Variants of a minibinder against a DUF222 domain-containing protein

The target was a DUF222 domain-containing protein.

Target sequence: MEVRRPKVLDTHPGEEIVAWAREQLAIAQSILDNPGGGLLFATQTIGQVRSGLAERDATRWREVVELLDRAEDASVHREFGVARKLLDEAAAKVV

Starting binder sequence: SKEEYIEAIEEIEREVVRRFGGINQELVAEMLDEIDKAADQIQRTSSESKMEALFEILLDELEEAYERAVREFLRENN

Computed backbone of the complex, before any changes:
């Protein structure tokens, strides 16, 4: 039952969202390496990070949001290698 | 269309409750959680291809959940 957001989003805006986003992307990366029955959770997590960053500062995070949108799409189409590379690139830019 | 996928998901939800309600609460909870995740993501996209892909993932994960439950039942009764 994954109905609540991580506490990081309930803290001060700004750099706390960076820590939250990096943690969430690490979780998604781990699932994509061995999806099993966790694929819907992974795709949801990528989407939540994309939305959260866009809501906080669409201009600052534009490149990351675009990469995550592509990663999300690749994940739902089960293109796991592509999705993982896009996630790696996005995570490197969450600074 | 989005409406068709959401209607199909709602029918699946009703069937899960009907078929397993009262006999395997853990399985129902697991399946409803997967249903919620798929429905939320389908609602949030305008891409028909993504809707279809999400729906197919849902079906696969529900089938796997059912198969796990059957294997667990057989183990517990042997």
């Amino acid at each position: 039952m994954e109905v609540r957001r991580p506490k990081v989003l309930d803290t001060h805006p700004g750099e706390e969202i960076v820590a939250w986003a990096r943690e969430q992307l690490a979780i998604a990366q781990s699932i994509l390496d061995n999806p099993g029955g966790g694929l819907l959770f992974a795709t949801q997590t990528i989407g939540q990070v994309r939305s959260g960053l866009a809501e906080r500062d669409a201009t600052r995070w534009r490149e990351v949001v675009e990469l995550l949108d592509r990663a999300e799409d690749a994940s739902v189409h089960r293109e796991f290698g592509v999705a993982r590379k896009l996630l790696d690139e996005a995570a490197a830019k969450v600074v | 269309s989005k409406e068709e996928y959401i209607e199909a998901i709602e029918e699946i939800e009703r069937e899960v409750v009907r078929r397993f309600g009262g006999i395997n609460q853990e399985l129902v909870a697991e399946m409803l959680d997967e249903i919620d995740k798929a429905a939320d993501q389908i609602q949030r996209t305008s891409s028909e291809s993504k809707m279809e892909a999400l729906f197919e993932i849902l079906l696969d994960e529900l089938e796997e959940a059912y198969e796990r439950a059957v294997r667990e039942f057989l183990r517990e009764n042997n």

All structures were computed, and every statement about binding rests on a prediction of the interface rather than a measurement.

1. The first variant combined D33N, A53I and I57W. In the starting binder, the initial parent, Ala53 touched target Val76, Ile57 lay against target Leu39, Leu40 and Val76, and Asp33 had no steady contact. Computed binding fell sharply. The model could not place the variant reliably, perhaps because the larger side chains crowded this hydrophobic patch, though no swap was isolated.

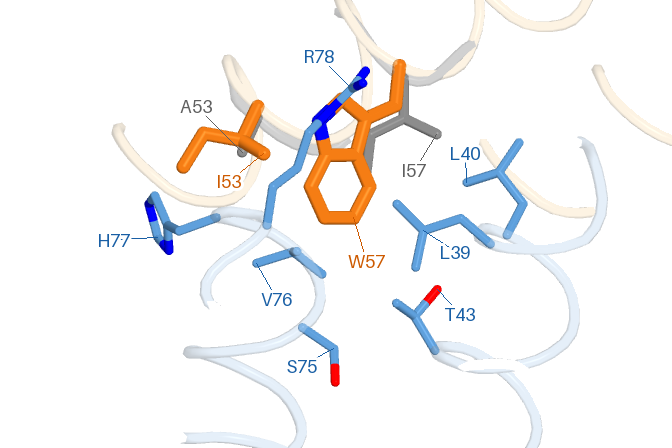
I57W and A53I overlaid on the parent's pose near target Leu39, Leu40 and Val76, with old side chains gray, new ones orange and target residues blue. Here and below, any dashes link polar atoms that lie close in one sampled model; the text follows the consensus of the predictions, so the two can differ.

2. D33F, E34Y and K50Y came together. Binder Asp33 had no steady partner, Glu34 touched target Leu40, and Lys50 formed a salt bridge with target Glu72 beside target Val76 and Arg50. The combination was predicted to be damaging. Phe33 grazed target Phe41, Tyr34 hydrogen-bonded to the backbone of target Gly37, and Tyr50 met target Asp73 and Val76. Losing the salt bridge, along with the hydrogen bond from binder Ser49 to target His77, may have outweighed these additions.

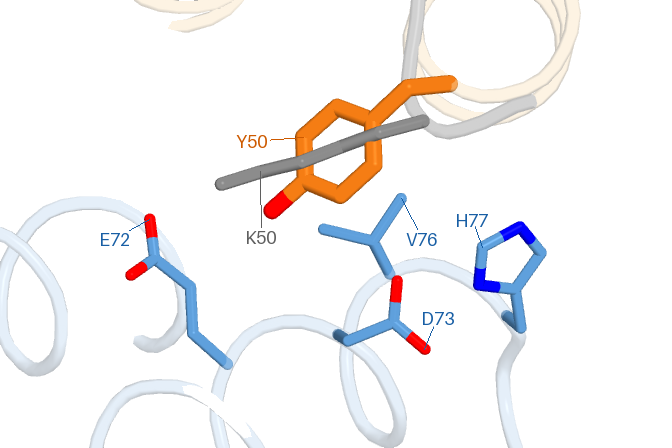
K50Y beside target Glu72, Asp73, Val76 and His77.

3. E61Y replaced binder Glu61, which touched target Gly37 and Leu40 and hydrogen-bonded to the backbone of target Leu39. The predicted loss was large, and no dependable pose emerged. A carboxylate suits the exposed backbone amides where a loop enters a helix, and tyrosine probably could not reproduce that interaction.

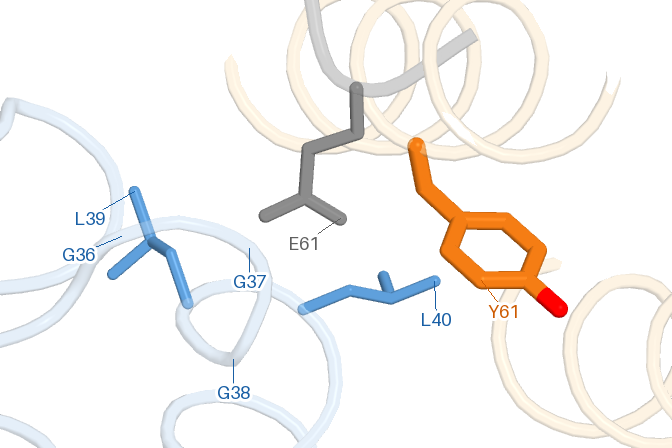
E61Y beside target Gly36 through Leu40.

4. This variant carried K37D, K50Y and E61F. Binder Lys37 had rested on target Leu40, Phe41 and Gln44, Lys50 had paired with target Glu72, and Glu61 had bonded to the target backbone. By the model, it was far less likely to bind. Without a reliable pose, the effects of the swaps could not be separated.

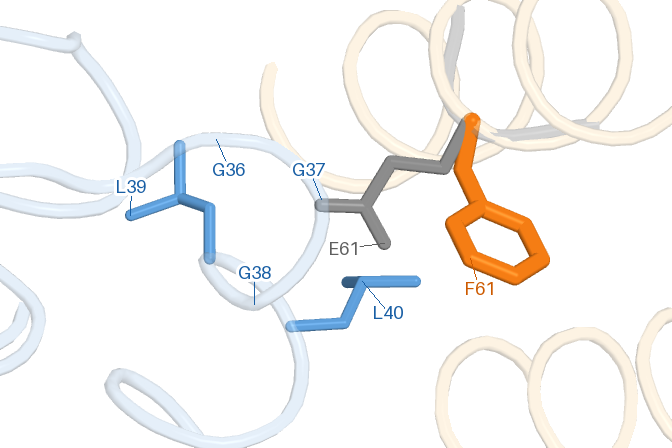
E61F overlaid on the parent's pose near target Gly36 through Leu40.

5. K37W alone changed the binder lysine lying across target Leu40, Phe41 and Gln44. The swap was predicted to be tolerated, with no clear gain, and the parent was retained. Trp37 touched the same residues, suggesting that the site had room for a large ring but drew little benefit from it.

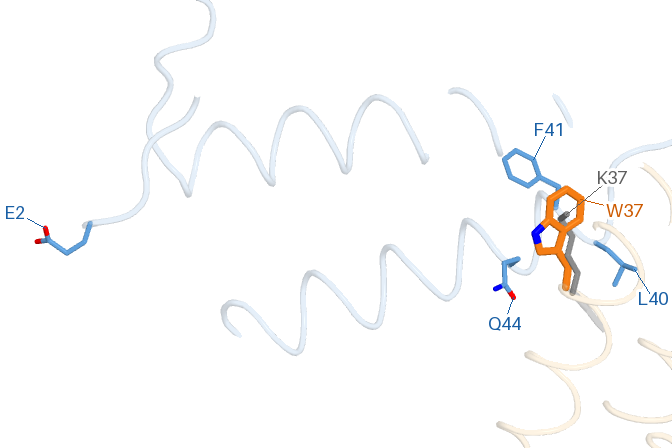
K37W with target Glu2, Leu40, Phe41 and Gln44.

6. E61F was tested singly, replacing the binder glutamate bonded to the backbone of target Leu39. Computed binding went down steeply, and the complex could not be modelled with confidence. A phenyl ring cannot stand in for that hydrogen bond, which may also have been enough to explain variant 4.

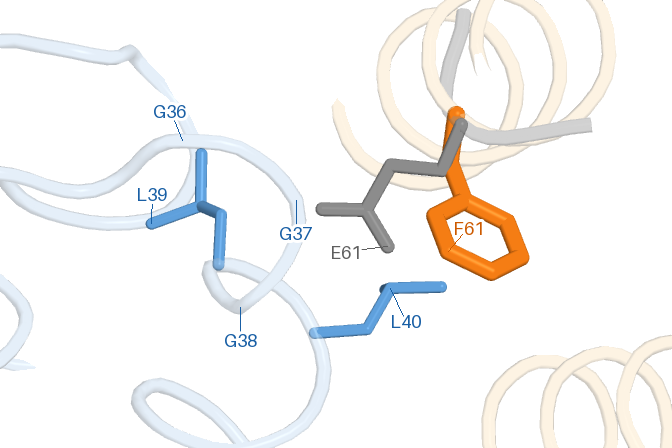
E61F superimposed on the parent's pose beside target Gly36 through Leu40.

7. E56Y, L58K and E61V altered the binder's third helix. Glu56 had only brushed target Arg78, while Leu58 and Glu61 both touched target Leu40. The set was predicted to be severely damaging. No reliable pose was found; plausible causes were the missing Glu61 hydrogen bond and a lysine charge placed against a hydrophobic residue.

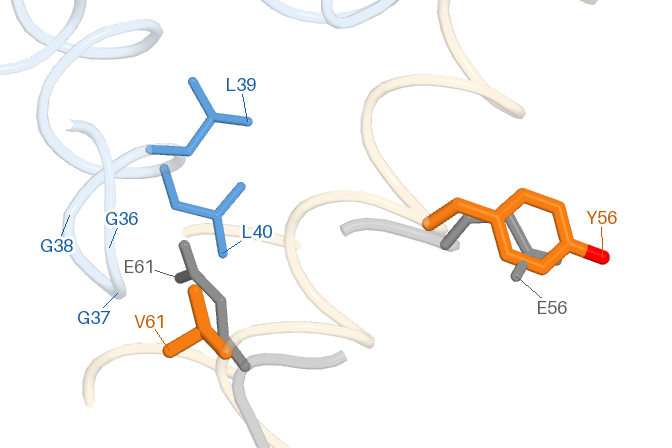
E61V and E56Y overlaid on the parent's pose, with target Gly36 through Leu40.

8. K50A, A53Q and E61R replaced binder residues that contacted target Glu72, Val76 and the Leu39 backbone, respectively. A large predicted loss followed, with no trustworthy placement of the binder. Arginine donates hydrogen bonds where glutamate accepts them, so it probably suited the backbone site poorly, although the other swaps may have contributed.

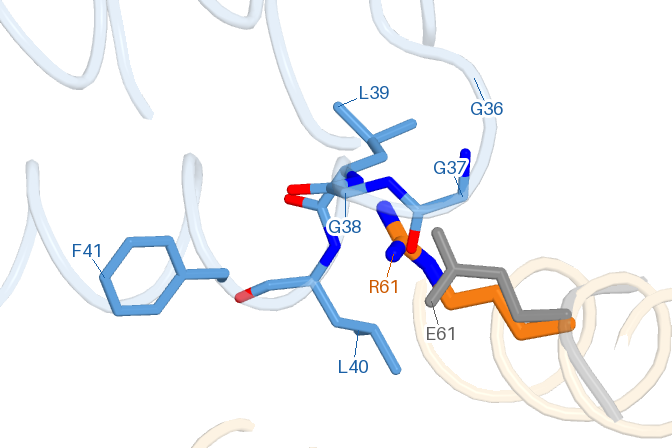
E61R overlaid on the parent's pose near target Gly36 through Phe41.

9. I57M, L58Y and E61D changed binder residues that all leaned on target Leu40. The model judged this variant much less likely to bind and gave no firm pose. Aspartate kept the charge but may have been too short to reach the target backbone; disturbed packing at binder positions 57 and 58 was also possible.

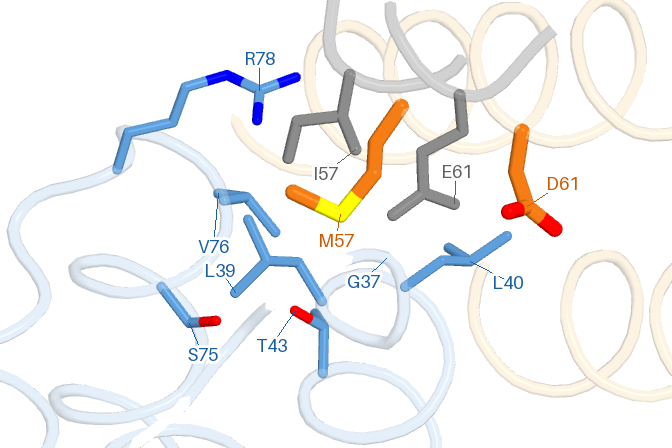
I57M and E61D near target Gly37, Leu39, Leu40 and Val76.

10. I57V shortened the binder isoleucine that spanned target Leu39, Leu40 and Val76. Computed binding dropped substantially. Val57 kept both leucines but no longer reached Val76, while binder Ala38 and Lys50 lost contact with target Leu40 and Val76, respectively. Removing a single carbon apparently loosened the surrounding packing.

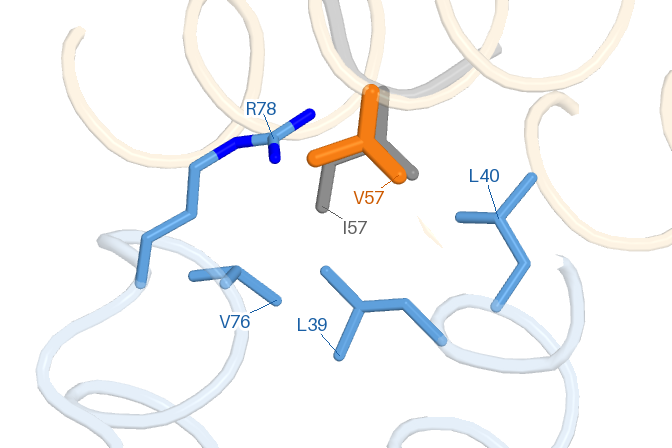
I57V with target Leu39, Leu40, Val76 and Arg78.

11. E34L and R71E accompanied I57V. Binder Glu34 had touched target Leu40, Ile57 had covered the hydrophobic patch, and Arg71 had no steady contact. The combination was predicted to be advantageous and became the parent. Leu34 lay against target Leu40, and binder Ala53 and Glu61 gained packing with target His77 and Leu39, respectively. Since I57V alone was damaging, the other swaps evidently outweighed it. Nonpolar contact between the leucines was a likely reason, but an indirect effect of Glu71 could not be excluded.

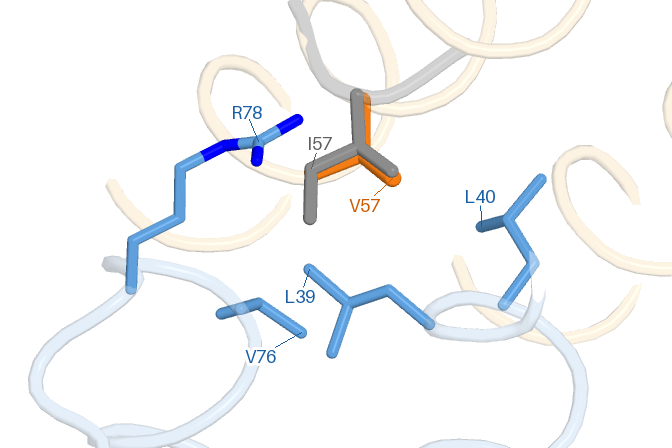
I57V near target Leu39, Leu40, Val76 and Arg78.

12. K37R exchanged the binder lysine on target Leu40, Phe41 and Gln44 for arginine. It was predicted to boost binding and was carried forward. Arg37 kept those contacts and hydrogen-bonded to target Gln44, as did binder Asp40. The Asp40 bond had also appeared with Trp37 without a clear gain, so the bond from arginine's guanidinium group seemed the better explanation.

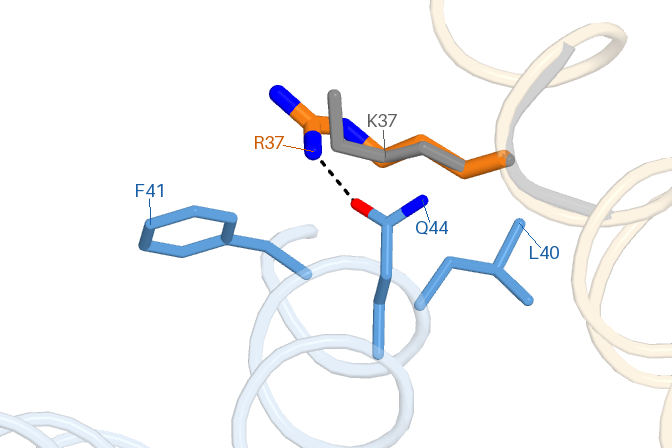
K37R with target Leu40, Phe41 and Gln44.

13. V57I returned isoleucine to a binder site where valine touched target Leu39 and Leu40. Computed binding went up, and this variant became the parent. Binder Ile57 and Lys50 both regained target Val76, although binder Ala53 left target His77. In agreement with variant 10, isoleucine appeared to have the reach needed to span the patch.

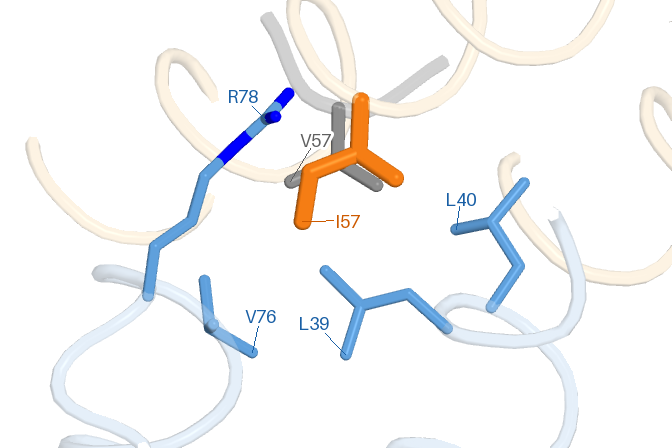
V57I with target Leu39, Leu40, Val76 and Arg78.

14. K50M replaced binder Lys50, which paired with target Glu72, touched target Val76 and sat near target Arg50. Predicted binding was essentially unchanged, and the parent stood. Met50 retained only the Val76 contact. Relief of repulsion from the target arginine may have offset the lost salt bridge.

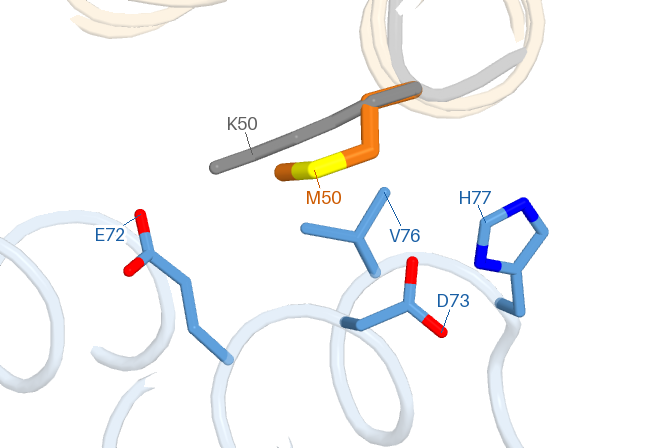
K50M beside target Glu72, Asp73, Val76 and His77.

15. D40L, Q41H and L54Y were combined. Binder Asp40 had hydrogen-bonded to target Gln44, Gln41 had bonded to target Thr43, Gln44 and the Leu40 backbone, and Leu54 had touched target Val76. The swaps were predicted to diminish binding greatly. Leu40 of the binder scarcely reached target Gln44, and His41 hydrogen-bonded only to target Thr43. Tyr54 touched target Leu40, Thr43 and Val76 and bonded to target Glu72, which now paired with binder Arg44 instead of Lys50. The thinner polar network probably cost more than tyrosine added, though no single swap could be blamed.

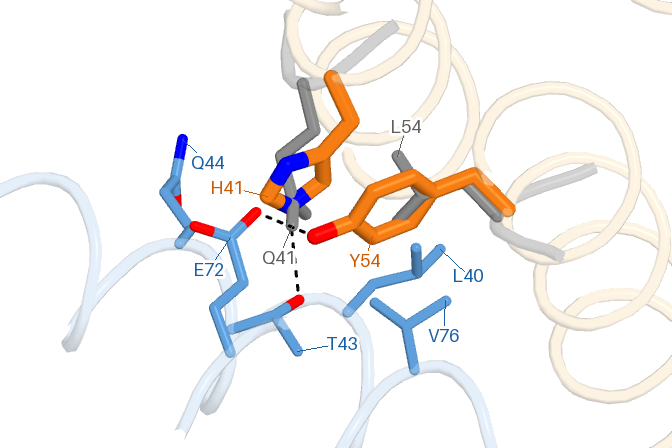
Q41H and L54Y with target Leu40, Thr43, Gln44, Glu72 and Val76.

16. S49D changed the binder serine that hydrogen-bonded to target His77. By the model, the variant was about as likely to bind as the parent, and it was not adopted. Asp49 made only glancing contact with the histidine, suggesting that this hydrogen bond contributed little on its own.

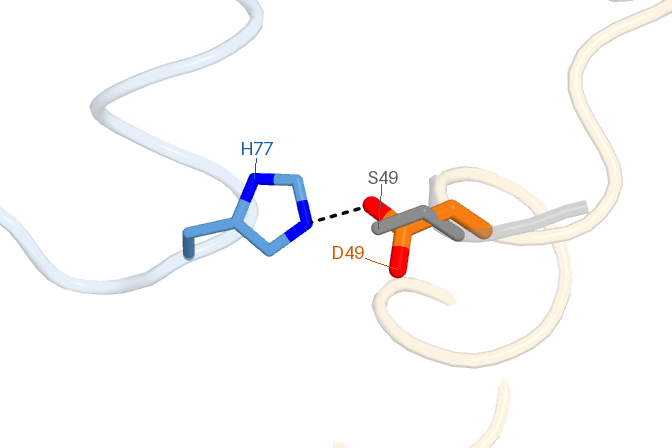
S49D beside target His77.

The best design overall was variant 13, which differed from the start by E34L, K37R and R71E. It showed a large predicted gain over the start, and its interface was modelled with confidence.

Final binder sequence: SKEEYIEAIEEIEREVVRRFGGINQELVAEMLDLIDRAADQIQRTSSESKMEALFEILLDELEEAYERAVEEFLRENN

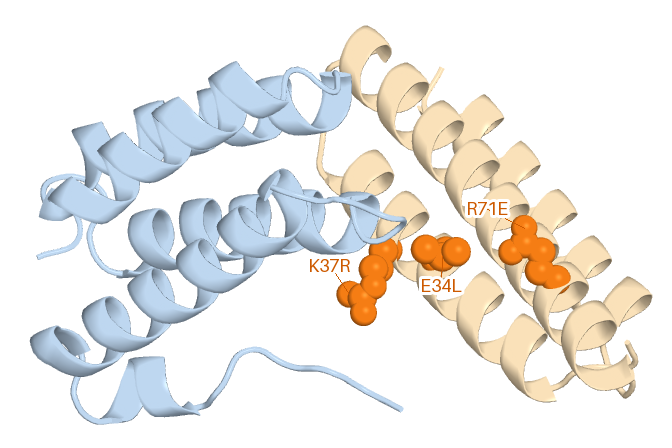
The whole final complex, with the target pale blue, the binder pale orange and side chains that differ from the start as orange spheres.

The predictions favored a binder whose second and third helices covered target Leu39, Leu40 and Val76 with aliphatic side chains: Leu34, Ala38, Ala53, Leu54, Leu58 and Ile57, the last preferred over valine. Around this core, they favored binder Glu61 at the target Leu39 backbone, and binder Arg37, Asp40 and Gln41 as hydrogen-bonding partners around target Thr43 and Gln44. Binder Asp60 paired with target Arg78 but was never varied, while positions 49 and 50 tolerated aspartate and methionine, respectively.

The predictions argued most consistently against replacing binder Glu61, since every variant lacking it fared far worse. They also disfavored shortening Ile57. Bulkier or charged residues in the hydrophobic core, and disruption of the Asp40 and Gln41 bonds, looked unfavorable too, although that evidence came only from combined swaps.